User: The target is an SH3 domain-containing protein from Pontibacillus.

Target sequence: MIFEVIKEHQSSQQEPIQLKVGDHVSFTDRLSGPEGWERWIYCYSDETKLEGWVPEQIIYKFKENQGVLMRDYVAKELDVKVGDKFQLIEELNGWIRGRLISSNEEGWLPKDYIEPSRE

Starting nanobody, numbered sequentially: QVQLQESGGGLVQAGGSLRLSCVASGRTFSDDLMVWFRQAPGKERKFVAAITSVGTSYAESVKGRFTISRDNAKNTVHLQMNSLKPEDTAVYYCHSQLGPMGRAYWGKGTQVTVSS

The predicted pose of the binder on its target:
């Protein structure tokens, strides 16, 4: 499904957390928010030594404060301008992952920055 | 250049109070998630408290004792720490995150030491 960008965005993250299925992570105690952040957990990757916020839904917790990734995850945002066309792949925790048609680059945008394209 | 600078740490007896401050500069942080983490020697950084424009969250170990607040006019976040315990001893770090995938900013930390 093709979407159109309705709000400009420039990514600010230079070294986002990158995880692959099966990667081992440790994390701090999960918290009940604040609002908009309840389904995000702060993780430390054993494999890459990177750290960052990860959707809790993609982590299988096998021990207190430890888990494995159930799928690949790269916390990369897209740089976009109003009018850009965006192919949706998935939605997670208010964010949309997809591909920018013009560049074939994949990444994340807030759900509110896009709307369905008329063509 | 974006910077976060913590202050207000020090030595305090158990049962006492401290108030930490984190002053942000380089841009407005009113829409950021602002977070206090702490790190005891030899341990991972642990979440303490967070605040956004619409709410707060606390680690279970500090709930009821610590209060996070923000002053957007001064671009500052505070952590009021009451009923301090020796296990609260750590370096406290201020952390800023605009969105889950936005650039993370970290302060250099301020030492809090709670003696029994």

Expert: All structures and binding effects discussed here are computed, not measured.

User: What does L33V in the nanobody's CDR1 do?

Expert: Predicted affinity decreases sharply from that of the starting design, our reference. L33 packs against the target's P34, W37 and W53, whereas the mutant has no reliable binding mode. Valine may be too short to reach those rings.

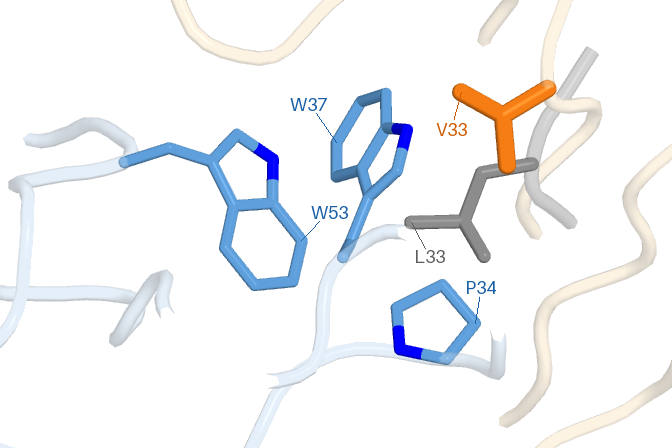
L33V near target P34, W37 and W53, with the old side chain gray, the new one orange and target residues blue. Here and below, any dashes link polar atoms that lie close in one sampled model; the text follows the consensus of the predictions, so the two can differ.

User: What about P100S, G102A and R103V together in CDR3?

Expert: This mutant is predicted to bind far worse. In the reference, P100 rests against target W37, W40 and W95, G102 grazes the surface, and R103's backbone hydrogen-bonds to target S12. The mutant cannot be placed confidently, and no single mutation can be blamed.

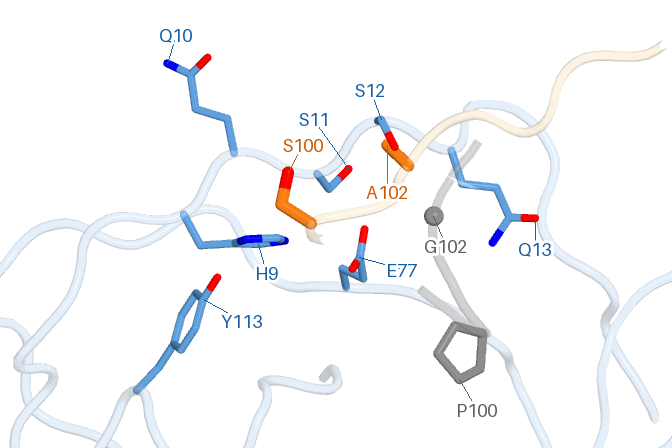
G102A and P100S, overlaid on the earlier pose, near target S12, Q13 and E77.

User: And H95E, at the base of CDR3?

Expert: It is expected to hurt greatly. The histidine only brushes target W53, yet with glutamate no dependable complex emerges. A negative charge is probably costly beside this aromatic surface.

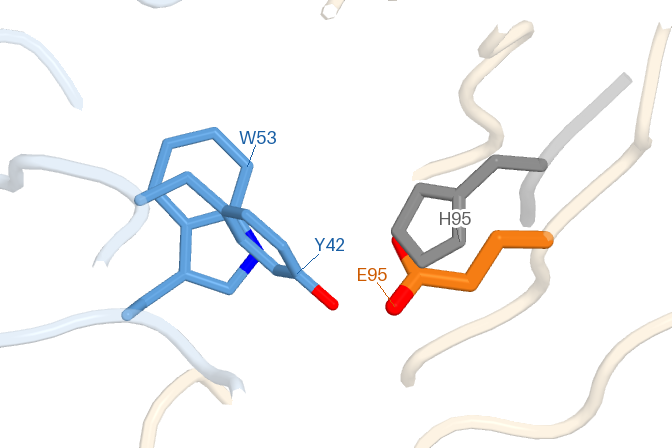
H95E beside target Y42 and W53.

User: How do G55A and A59S in CDR2 fare with P100V?

Expert: The combination is far inferior by the score, and its pose is uncertain. G55 hardly meets the target and A59 has no stable contact, so suspicion falls on losing the rigid proline among the target's tryptophans, though that change is not isolated.

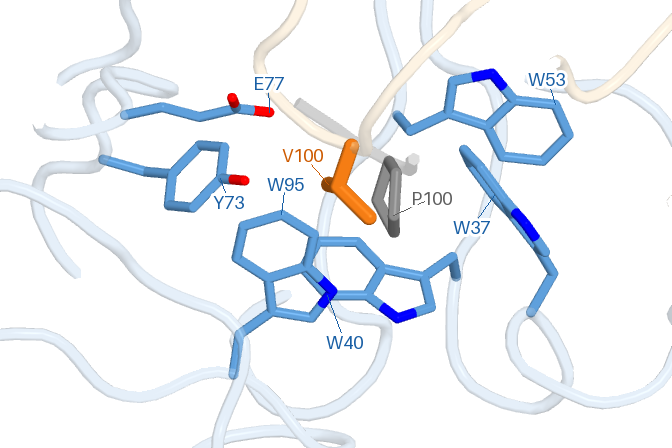
P100V among target W37, W40, W53 and W95.

User: What happens with G99T in CDR3?

Expert: Predicted affinity increases, and this mutant becomes the reference. Glycine only skims target W37 and W95, while threonine packs against W95. The added surface, perhaps with a stiffer loop, seems to outweigh the loss of packing between binder Q97 and target W53.

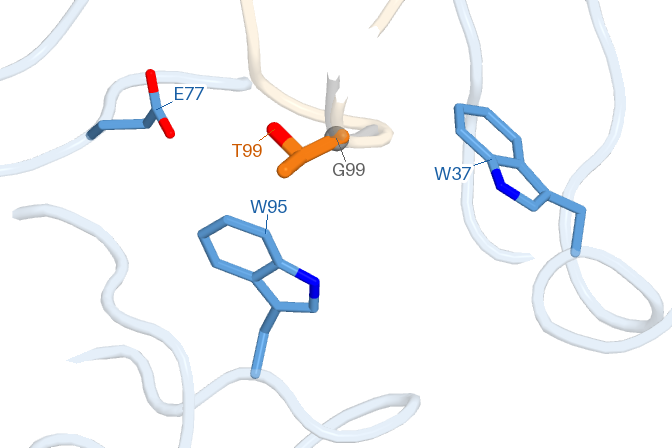
G99T with target W37, E77 and W95.

User: What about M101S in the same loop?

Expert: It is predicted to bind much more weakly. Methionine fills a pocket formed by target W40, Y73, A75, E77, W95 and W108. Serine keeps A75 and E77, and both it and the binder's G102 backbone hydrogen-bond to E77. Those bonds apparently cannot replace burying a long nonpolar side chain among aromatic rings.

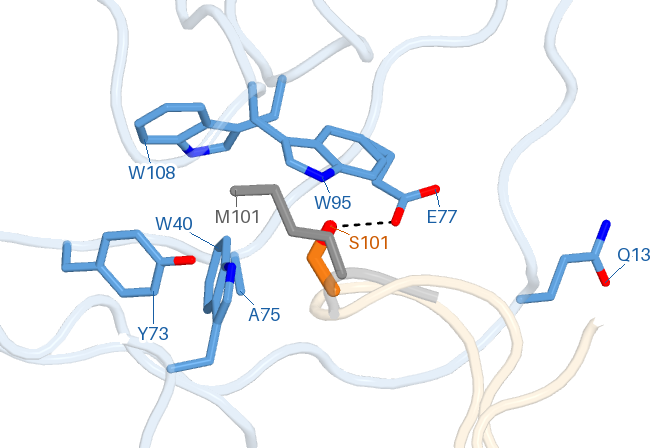
M101S with target W40, Y73, A75, E77, W95 and W108.

User: Suppose M101S comes with L33I and G102S?

Expert: Predicted binding is again far worse, now without a trustworthy pose. The mutations alter L33's packing partner role at target P34, W37 and W53, remove the pocket-filling methionine and enlarge a glycine near target S12. M101S is damaging alone, so the others' effects remain unclear.

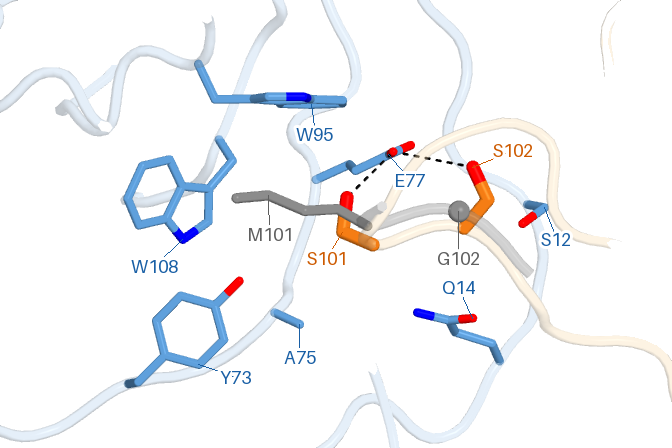
M101S and G102S near target S12, Y73, E77, W95 and W108.

User: How does R103V do alone?

Expert: Predicted affinity is essentially unchanged, so the reference stays. Valine still packs against target S12, but loses the backbone hydrogen bond there and the contact with Q14. Arginine looks dispensable, which points to P100S or G102A in the earlier triple mutant.

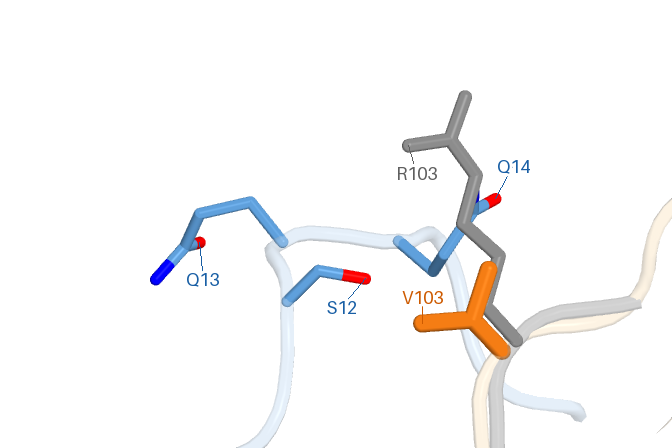
R103V beside target S12, Q13 and Q14.

User: What does H95F do?

Expert: It is expected to help, and it joins G99T in the reference. Histidine makes only glancing contact with target Y42 and W53, while phenylalanine packs against both. A larger, nonpolar ring plausibly suits this patch, consistent with glutamate's poor showing.

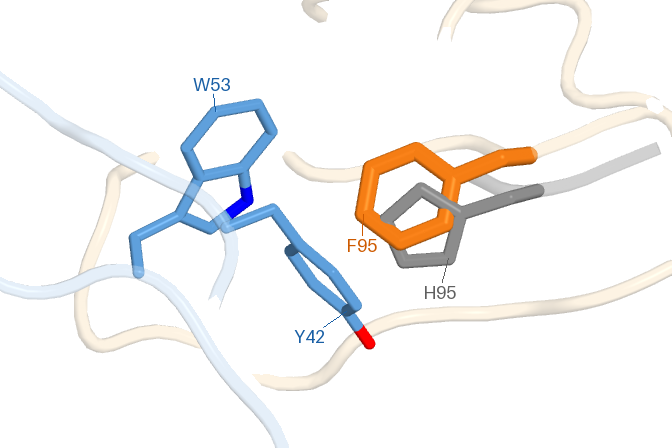
H95F with target Y42 and W53.

User: And V54K, F95W and R103N together?

Expert: This mutant is predicted to bind worse. K54 gains packing against target E35, and N103 preserves the S12 contacts. The new tryptophan, however, loses target Y42 and scarcely reaches W53, and binder F37 also leaves Y42. The ring may be too bulky, although the other mutations could contribute.

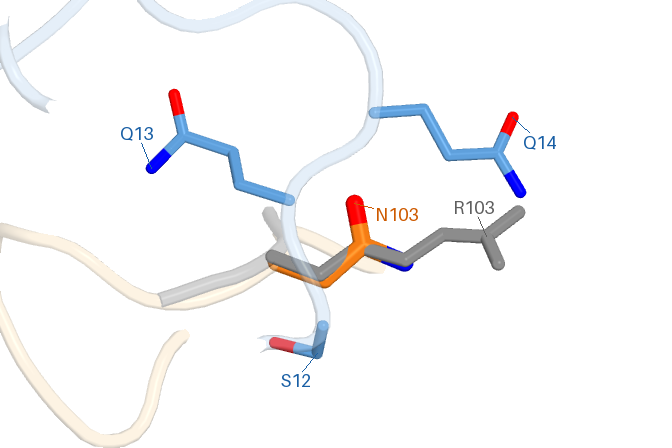
R103N near target S12, Q13 and Q14.

User: What about L98D in CDR3?

Expert: The score is about level, and the mutation is not kept. Both side chains are only marginally in touch with target W37, which may explain the tolerance. Binder L33 loses target L31 and binder F47 loses its backbone hydrogen bond to target T28, without evident cost.

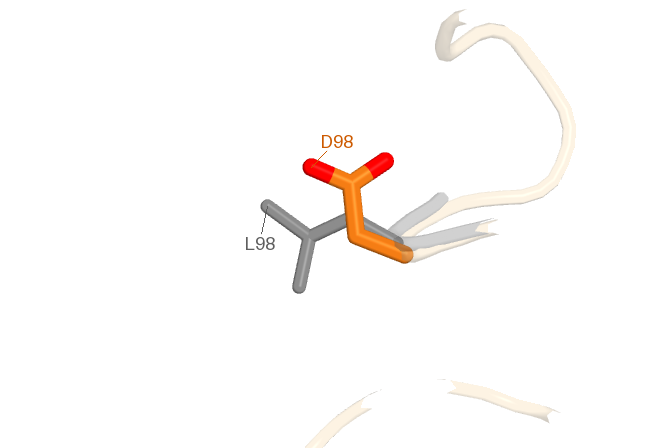
L98D, with no target residue close enough to be drawn.

User: How does V54R in CDR2 fare?

Expert: It is predicted to bind about as well as the reference, which stays. Valine just grazes target E35, whereas arginine packs against it and forms a salt bridge. An exposed ion pair may gain little in water, and the bond from binder F47 to target T28 is lost.

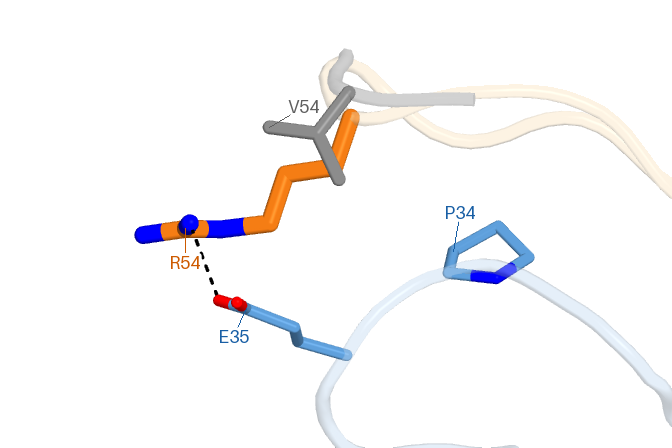
V54R beside target P34 and E35.

User: And Q97N in CDR3?

Expert: Predicted affinity holds steady, so Q97 remains. The shorter amide still packs against target W37 and hydrogen-bonds to W53, so either length seems adequate.

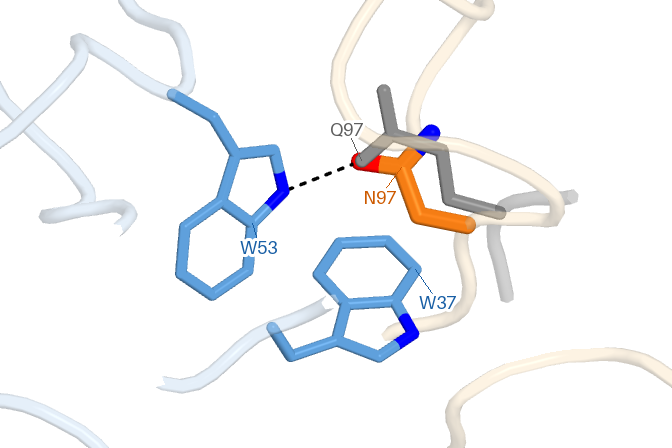
Q97N with target W37 and W53.

User: What if V54R is combined with T52N and Y58D?

Expert: This mutant is predicted to bind more tightly, and all three mutations enter the reference. T52 packs against target P34, while N52 instead packs against E35 and hydrogen-bonds to its backbone. R54 also packs against E35 and bonds to the P34 backbone. Binder S57 gains hydrogen bonds to E35, and binder L33 gains packing there. Position 58 has no steady contact either way.

This polar network plausibly suits the target loop's exposed backbone. Since V54R alone is neutral, the gain seems to need T52N, Y58D or both.

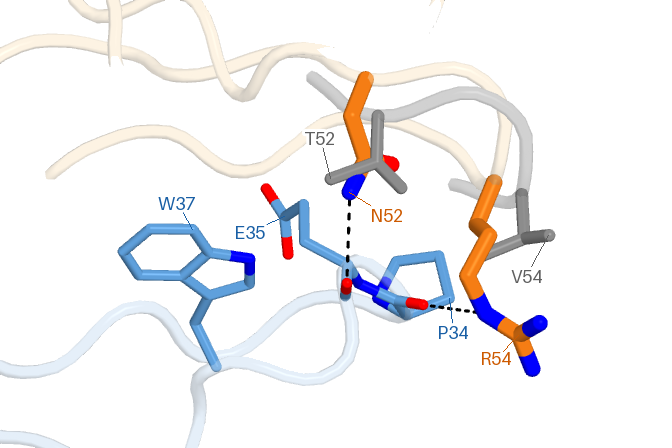
T52N and V54R with target P34, E35 and W37.

User: What about R54Y, F95Y and T99V?

Expert: Predicted affinity decreases steeply. Y54 keeps target E35 but loses the bond to P34. Y95 still packs against target Y42 but trades W53 packing for a hydrogen bond, while V99 retains target W95. Binder L33 and A50 both lose target L31. A disturbed CDR2 or a poorly accommodated hydroxyl at 95 could be responsible, but these effects cannot be separated.

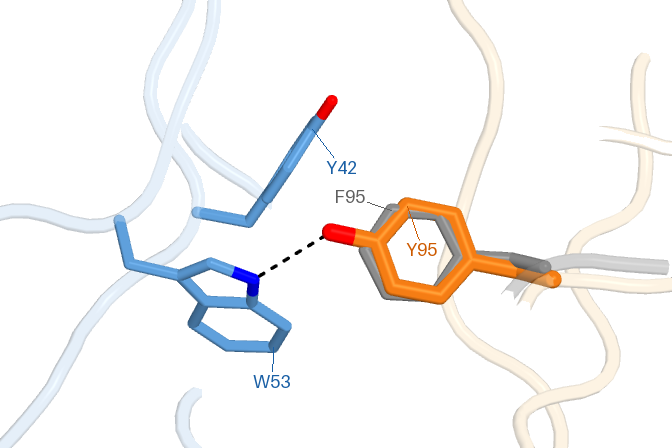
F95Y beside target Y42 and W53.

User: How does R103E fare?

Expert: It is inferior by the score, so the reference stands. Glutamate packs against target S12, Q13 and Q14 and bonds to the Q14 backbone, but loses the S12 bond. Binder L33 also shifts from target L31 and E35 to P34. Valine loses the same S12 bond harmlessly, so the negative charge may be the problem on this acidic target, though the contacts do not establish that.

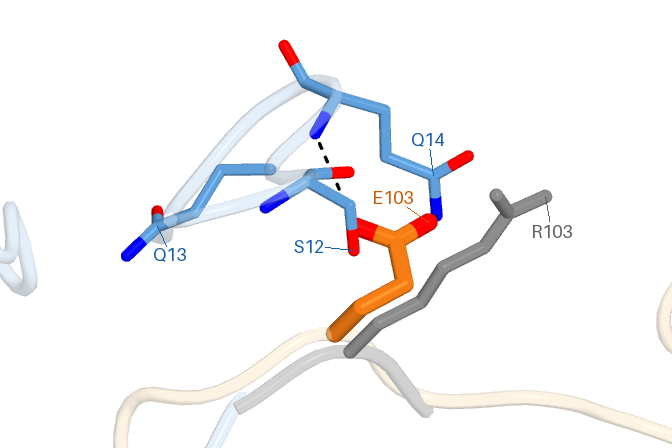
R103E with target S12, Q13 and Q14.

User: Which design is best overall, and what does this target want?

Expert: The best carries T52N, V54R, Y58D, H95F and G99T. It is predicted to bind far better than the start, with a confidently modelled interface.

Final sequence: QVQLQESGGGLVQAGGSLRLSCVASGRTFSDDLMVWFRQAPGKERKFVAAINSRGTSDAESVKGRFTISRDNAKNTVHLQMNSLKPEDTAVYYCFSQLTPMGRAYWGKGTQVTVSS

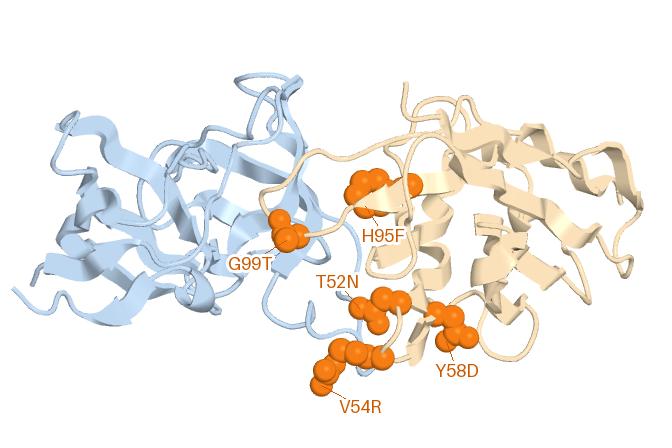
The final complex, with the target pale blue, the binder pale orange and side chains that differ from the start as orange spheres.

The predictions favor nonpolar side chains fitted to the target's aromatic surface: methionine at binder 101 in the pocket of W40, Y73, W95 and W108, leucine at 33 against W37 and W53, and phenylalanine at 95 against Y42 and W53. Threonine at 99 adds packing on target W95, proline at 100 appears worth keeping, and either amide serves at 97.

Around this core, they favor N52 and R54, introduced together with D58, bonding to the target's P34–E35 backbone. The framework contributes too, though untested by mutation: binder F37 and W106 pack against target Y42, F47 meets target T28 and L31, and R45 pairs with target E51.

Binder positions 98 and 103 allow some latitude. The predictions disfavor valine at 33, serine at 101 and glutamate at 95 or 103, while tryptophan and tyrosine at 95 appear only in combinations that fare worse. An added hydrogen bond or salt bridge is not by itself enough to raise predicted affinity.